# Fitting a helical minibinder to a polyketide cyclase/dehydrase

How does a small helical protein cover an oily surface while accommodating the polar and charged groups around it? This site on a polyketide cyclase/dehydrase from Helotiales poses that problem to a 70-residue minibinder. Everything said here about structures and binding comes from computational prediction, not measurement.

Target sequence: MPQREPPPFRVVSTTHSHVSIAASPLTVLSTILDTNTWDTWNTFNRSARIYHRPDPIPPNSSPELSSLFAKSDFLVPGCKYTESVHPKGTDLSLPGPEKGKQLNNLEVTSIDEFQEKDGKKSYRIVWYVVDWSPWLMQSRRTHQFVEKDGVTEYDSWTEMGGLLAWVVRWMASGLFKKRFQEAFESLKVYLESKGNSDAGDVTGEAEELETR

Starting binder: DEDEDDYADFDEFFRIQRLFRELVKAIRALARGGDPEALAEVRRLLRKLIKLLAKIARRKARKEEEAEEE

Folding the sequences together gives this model.
């Protein structure tokens, strides 16, 4: 996987989060691209709504990415979407976003597949926050999915620039890191339990019938 | 306790965000026409922003003092 290029702005603050997930890189990627899953696992960004999708969808030489890009509620390169931000985190058992949430508009600039030296596939997503004066707020979020030792190493960086990034740094809190890390741990739990549940569907249904 | 402080920090950050967005709008309106109403809006938003930043600074100073007592 090639090194990430520096963003086209002066970075003032970087937040890095990491989780190891017992699922394939493509499974992890497809879950993140599927905006319909976010209310199930994403404790920080409970919703995503695509408000612009390029037509035609940009072509891609990867059959796997092309298949994902064909799905209408999936993030694709060039799409724009609105995400909800939930500062207090949320209990996943509760319905929908609460009043007072913050909305951010983002543009996905790239979704790429790479071949690693061992022949395995890895993936990278990049998106930017949009609709801010550049001197006030610039932000890039990068997601990488690399298989090592049978698990996916999921790394994410949120890079911020502009005056608001200095405010975040001045407040000296783990404002975004804690919430992103919690959301990524929730994604891990969701995907690992889904894999176990799929393998034991018949057993789980029989157990339910017995308790009746 | 600390989760409650985290929520206050997020709320204040988002208030600062909104104030800056409004301030940019007011400054642009002032630059286009020198409207006295736009100047008054800039002053109002700056006062609110300074007040909020001062509140945060006082809270940070209190927390730093508490950490040093340990």
């Amino acid at each position: 996987m090639p090194q990430r290029e520096p963003p086209p702005f002066r970075v003032v603050s970087t937040t890095h989060s990491h989780v190891s997930i017992a699922a394939s890189p493509l499974t992890v990627l497809s879950t993140i691209l599927d905006t319909n899953t976010w209310d199930t696992w994403n404790t920080f960004n409970r919703s995503a709504r695509i408000y612009h999708r390029p037509d035609p969808i940009p072509p891609n030489s990867s059959p796997e990415l092309s298949s994902l890009f064909a799905k209408s509620d999936f993030l694709v390169p060039g799409c724009k979407y609105t995400e909800s931000v939930h500062p207090k985190g949320t209990d996943l058992s509760l319905p929908g976003p609460e009043k007072g949430k913050q909305l951010n508009n983002l543009e996905v600039t790239s979704i790429d597949e790479f071949q690693e030296k061992d022949g395995k596939k890895s993936y990278r997503i990049v998106w930017y926050v949009v609709d801010w004066s550049p001197w006030l707020m610039q932000s890039r979020r990068t997601h990488q999915f690399v298989e090592k030792d049978g698990v996916t190493e999921y790394d994410s960086w949120t890079e911020m620039g502009g005056l608001l990034a200095w405010v975040v740094r001045w407040m000296a809190s783990g404002l975004f890191k804690k919430r992103f890390q919690e959301a990524f741990e929730s994604l891990k739990v969701y995907l690992e339990s889904k894999g176990n549940s799929d393998a034991g569907d018949v057993t789980g249904e029989a157990e339910e019938l017995e308790t009746r | 306790d600390e989760d409650e402080d985290d929520y206050a920090d997020f709320d204040e950050f988002f208030r600062i965000q909104r104030l800056f967005r409004e301030l940019v709008k007011a400054i642009r309106a002032l630059a286009r026409g020198g409207d006295p109403e736009a100047l008054a809006e800039v002053r109002r938003l700056l006062r609110k922003l300074i007040k909020l930043l001062a509140k945060i600074a006082r809270r940070k100073a209190r927390k730093e003092e508490e950490a040093e007592e340990e």

Each mutant is made from, and compared with, the best design so far, called the incumbent.

## 1. R21E

What does reversing the charge at binder position 21, in the first helix, do?

Result: The mutant ranks worse and is dropped. Glutamate rests against target Trp132, as arginine does. New salt bridges form elsewhere, while binder Phe13 loses target Met171. A negative charge may be a poorer partner for the tryptophan's electron-rich ring.

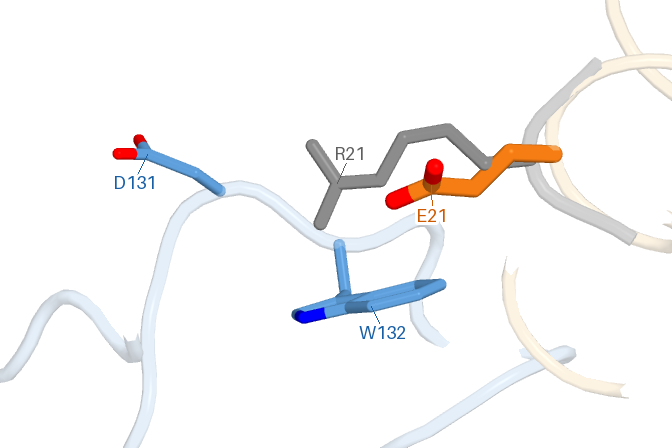
R21E beside target Asp131 and Trp132, with the old side chain gray, the new one orange and target residues blue. The close-ups each come from a single predicted structure, whose polar contacts are dashed; the text counts only contacts that most of the models share.

## 2. Q17E

Can an acid replace the amide of binder Gln17, in the first helix?

Result: The change is predicted to weaken binding, so the incumbent stays. Glutamate still touches target Trp132 and Leu164 and adds a hydrogen bond to Trp132. Placing a charge among these nonpolar neighbours probably costs more than that bond repays.

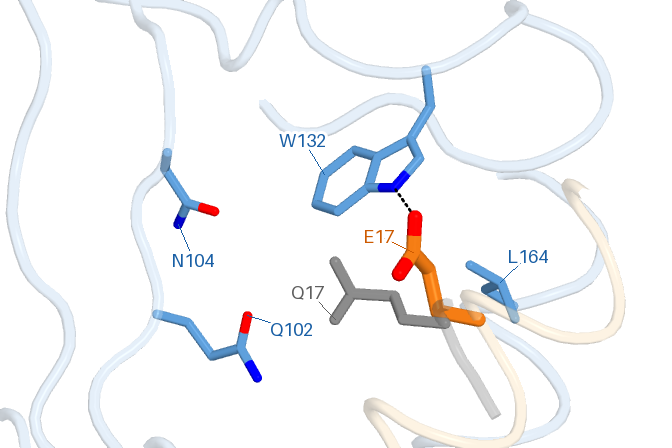
Q17E among target Gln102, Asn104, Trp132 and Leu164.

## 3. K60Y

What if binder Lys60, in the second helix, becomes tyrosine?

Result: This mutant ranks far worse and is discarded. Lysine lies against target Trp170 and hydrogen-bonds to its backbone. With tyrosine, the model finds no reliable binding arrangement, perhaps because a rigid ring cannot do both jobs.

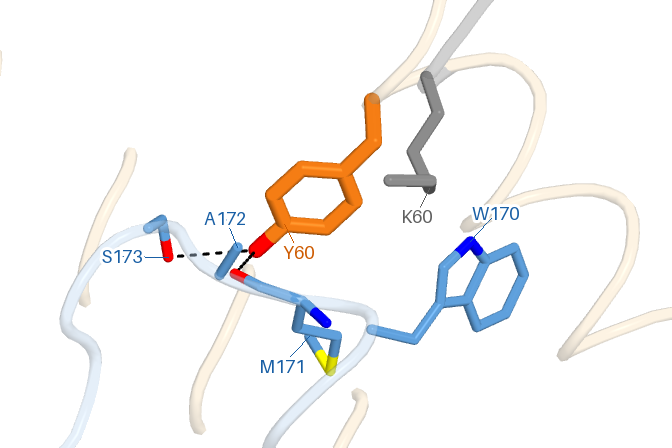
K60Y near target Trp170, Met171, Ala172 and Ser173.

## 4. F10M

How does methionine fare in place of binder Phe10, in the first helix?

Result: The modelled interaction gets stronger, and this mutant becomes the incumbent. Both side chains meet target Phe44, Pro87, Leu175, Phe176 and Arg179, so contacts alone do not explain the gain. Flexible methionine may fit this largely hydrophobic pocket more comfortably.

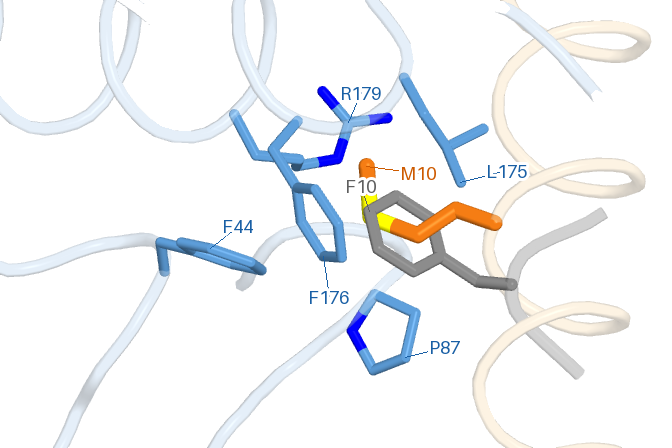
F10M among target Phe44, Pro87, Leu175, Phe176 and Arg179.

## 5. D6E

Does lengthening binder Asp6 to glutamate, early in the first helix, matter?

Result: The ranking hardly moves, and the change is not kept. Glutamate leans on target Lys178, which aspartate only grazes. Target Lys88 trades its contact with binder Tyr7 for a salt bridge with binder Asp11, without evident net benefit.

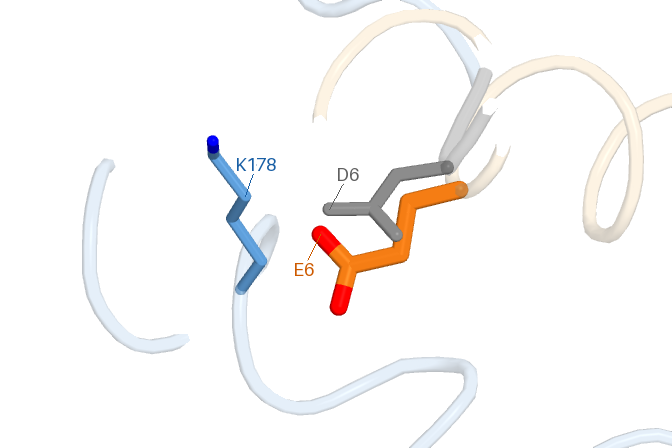
D6E beside target Lys178.

## 6. K60Y

How does tyrosine at binder position 60 behave with Met10 in place?

Result: By the model, the mutant is far less likely to bind, and Lys60 stays. Again no trustworthy pose emerges, suggesting that lysine's packing and backbone hydrogen bond at target Trp170 help seat the binder.

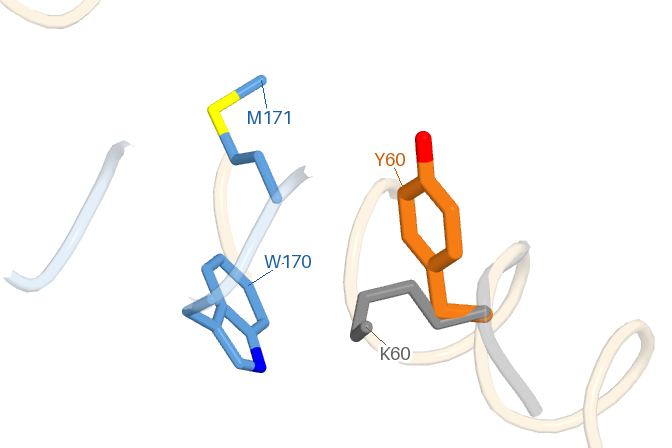
K60Y laid onto the earlier design's pose, near target Trp170 and Met171.

## 7. R18K

What follows from exchanging binder Arg18, in the first helix, for lysine?

Result: Predicted binding is about the same, so the incumbent stands. Arginine only brushes target Gln102, and lysine finds no lasting partner. With the charge preserved, there seems little to lose.

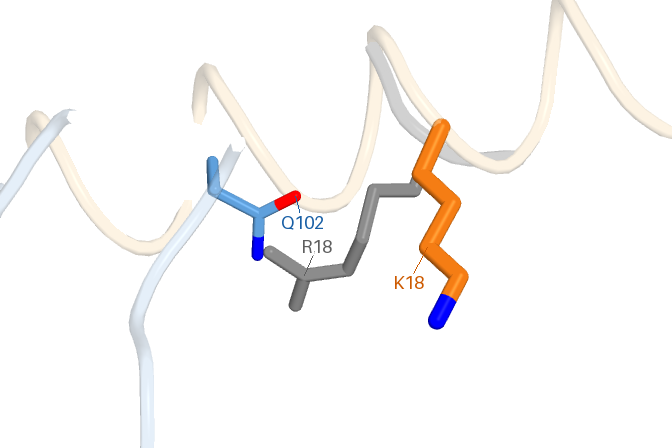
R18K near target Gln102.

## 8. E12D and F20L

What if two first-helix residues shrink, Glu12 to aspartate and Phe20 to leucine?

Result: The pair ranks about level with the incumbent and is set aside. Either acid merely skims target Met171. Leucine keeps target Leu136 and Leu164 but misses Leu163, and binder Ala57 leaves target Trp170. A smaller hydrophobic side chain appears adequate at position 20.

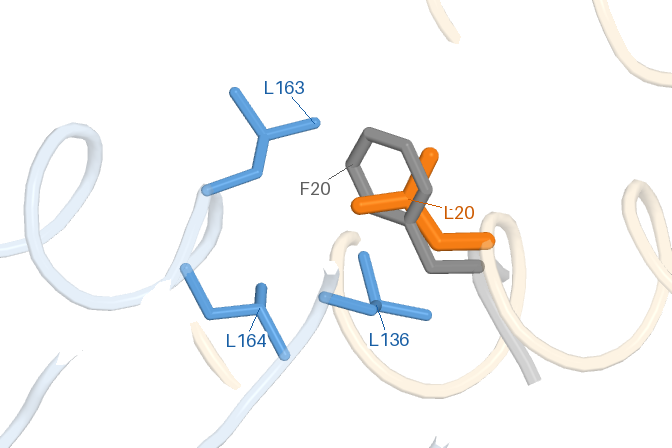
F20L beside target Leu136, Leu163 and Leu164.

## 9. D6N and Y7A

What comes of turning binder Asp6 into asparagine and neighbouring Tyr7 into alanine?

Result: Together they are predicted to strengthen binding, and both join the incumbent. Where aspartate grazes target Lys178, asparagine also lightly touches Gly174, Leu175 and Arg179. Alanine retains tyrosine's contact with target Lys88 and adds Pro87.

Elsewhere, binder Asp3 gains a salt bridge with target Arg179, binder Asp11 meets target Pro87, and binder Gln17 hydrogen-bonds to target Gln102, although binder Phe14 loses target Phe176. Removing the bulky ring may let the helix settle closer, but neither change can be credited alone.

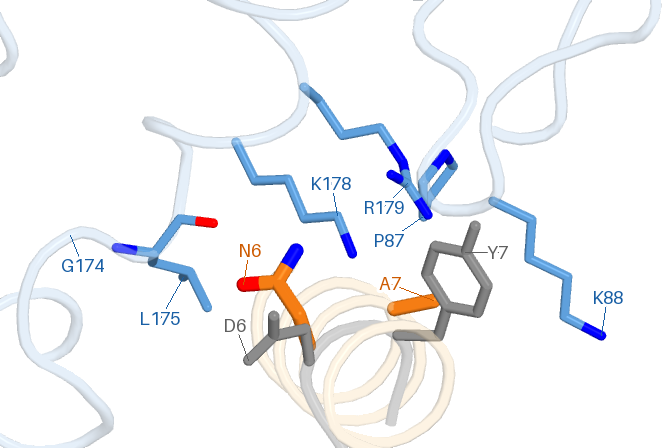
D6N and Y7A near target Pro87, Lys88, Gly174, Leu175, Lys178 and Arg179.

## 10. D11E and R21H

How does the first helix respond to glutamate at position 11 and histidine at 21?

Result: The modelled interaction is essentially unchanged, and neither is adopted. Either acid touches target Pro87. Histidine stays against target Trp132 but lacks arginine's hydrogen bond to the Asp131 backbone, and binder Gln17 loses its bond to target Gln102. Neither bond seems essential.

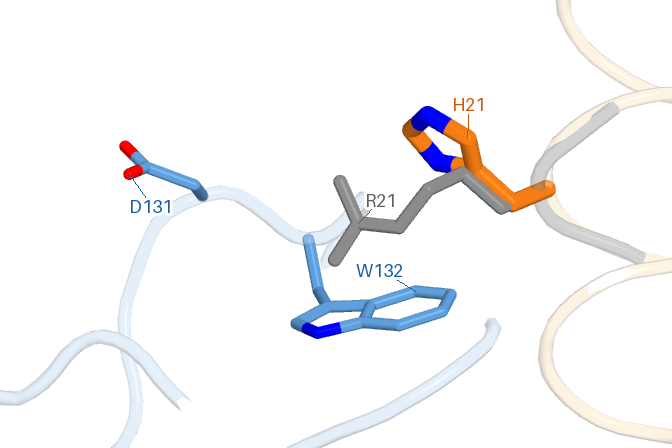
R21H beside target Asp131 and Trp132.

## 11. D11E and I56A

What if D11E is paired with alanine at binder Ile56, in the second helix?

Result: This mutant ranks much like the incumbent, which remains. Position 11 still meets target Pro87. Alanine keeps target Trp170 but gives up Met171, and binder Leu53 loses Trp170. Binder Glu12 now rests on Met171, possibly compensating.

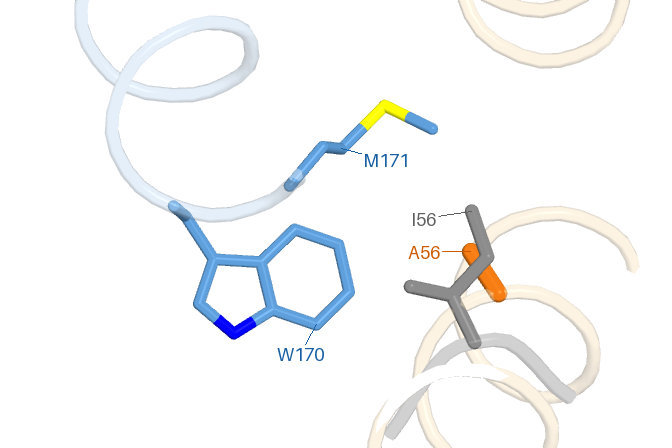
I56A beside target Trp170 and Met171.

## 12. G33T

Does threonine in place of binder Gly33, at the end of the first helix, make a difference?

Result: Predicted binding holds steady, and glycine stays. Neither residue touches the target consistently. Binder Arg28 loses its hydrogen bond to target Ser133 at no apparent cost.

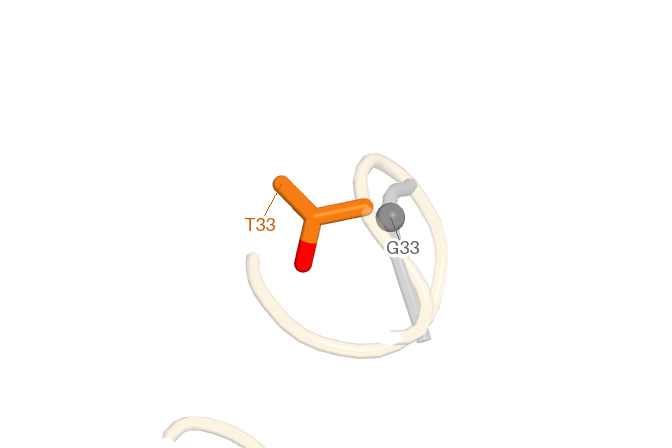
G33T, with no target residue close enough to draw.

## 13. L53F

What does an aromatic ring do at binder Leu53, in the second helix?

Result: By the model, the mutant is about as likely to bind, and it is not retained. Phenylalanine keeps target Trp170 and also reaches Val167, while binder Met10 loses target Arg179. The gain and loss may cancel.

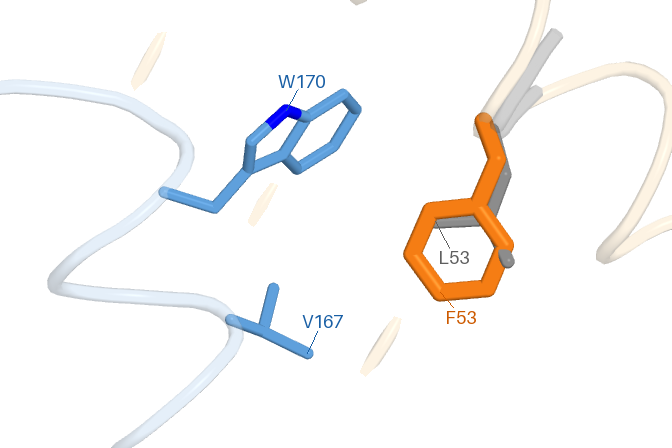
L53F beside target Val167 and Trp170.

## 14. F14Y

What happens when binder Phe14, in the first helix, gains a hydroxyl group?

Result: The ranking is similar, so phenylalanine remains. Tyrosine preserves contact with target Val85, Pro87 and Gln102 and adds Phe176, while binder Gln17 loses its hydrogen bond to Gln102. The shared ring probably does most of the work.

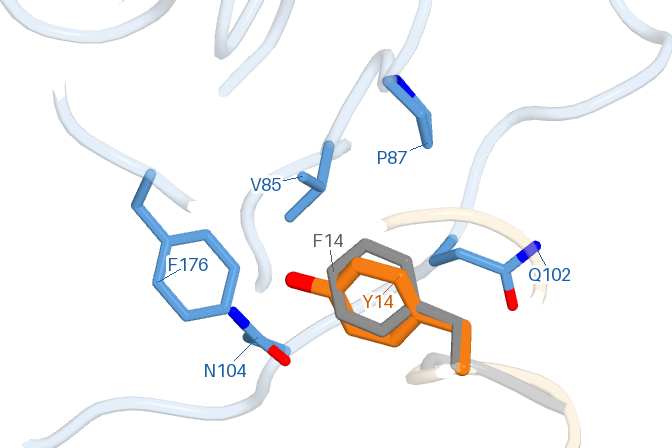
F14Y among target Val85, Pro87, Gln102, Asn104 and Phe176.

## 15. I16L and Q17H

How do leucine at binder Ile16 and histidine at adjacent Gln17 fare together?

Result: The modelled interaction gets much weaker, and both are dropped. Leucine touches target Leu164 as well as the original Val167. Histidine keeps target Trp132 and Leu164 but loses the hydrogen bond to Gln102. Binder Phe13 leaves target Val167 and meets Trp132 and Met137, while binder Met10 and Phe14 lose target Arg179 and Pro87, respectively.

Other mutants lose that hydrogen bond harmlessly, so disturbed packing is the likelier cause, though the two changes cannot be separated.

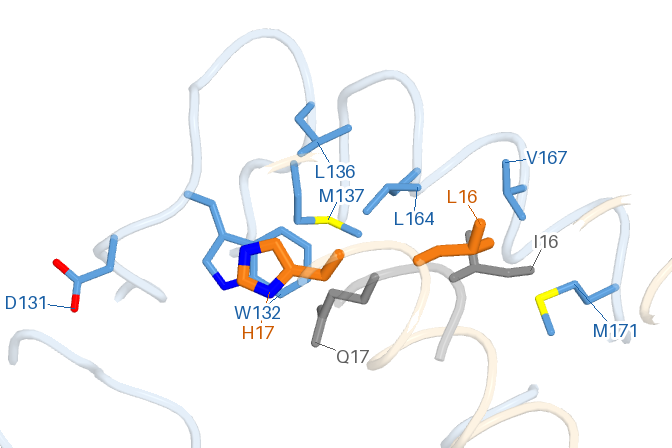
I16L and Q17H near target Trp132, Met137, Leu164 and Val167.

## 16. F20D

What if aspartate replaces binder Phe20, in the first helix?

Result: The change is predicted to weaken binding greatly, and the incumbent stands. Aspartate hydrogen-bonds to the side chain and backbone of target Ser133 and keeps Leu136, but abandons Leu163 and Leu164. The binder shifts, rearranging contacts along its first helix. Since leucine is tolerated here, the likely problem is replacing hydrophobic cover with a short, charged group.

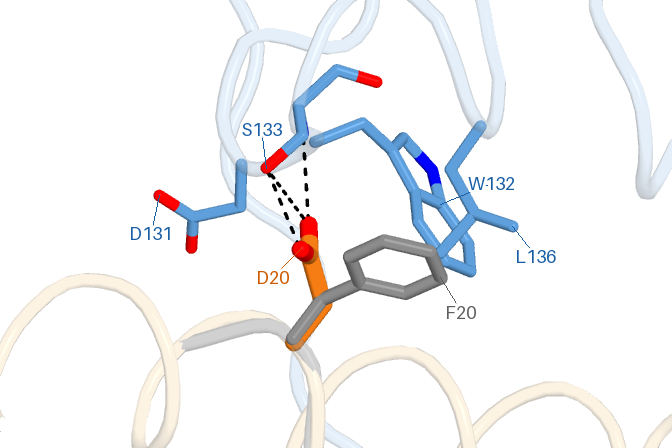
F20D near target Asp131, Trp132, Ser133 and Leu136, with the old binder laid onto the new pose.

## Which design ranks best overall?

The ninth mutant, carrying D6N, Y7A and F10M, finishes as the incumbent. It ranks far better than the start, and its interface is predicted with confidence.

Final binder: DEDEDNAADMDEFFRIQRLFRELVKAIRALARGGDPEALAEVRRLLRKLIKLLAKIARRKARKEEEAEEE

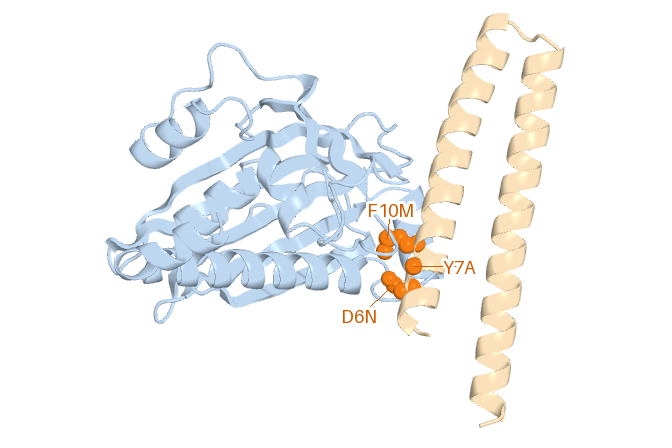
The final complex, with the target pale blue, the binder pale orange and the side chains changed by D6N, Y7A and F10M as orange spheres.

## What does this target want from a binder?

The predictions favor a hydrophobic stripe along the binder's first helix: methionine at 10 by target Phe44 and Phe176, phenylalanine at 13 and isoleucine at 16 by target Val167, an aromatic ring at 14 by target Pro87, and phenylalanine or leucine at 20 against the target's leucines. They also favor asparagine at 6 paired with alanine at 7 and, beside target Trp132, glutamine at 17 and arginine or histidine at 21.

On the second helix, binder positions 53, 56, 57 and 60 gather around target Trp170. Positions 53 and 56 tolerate the nonpolar replacements tried, whereas 60 strongly prefers lysine to tyrosine.

The predictions argue against acids at binder positions 17, 20 and 21, even when they bring new hydrogen bonds, and against combining leucine at 16 with histidine at 17.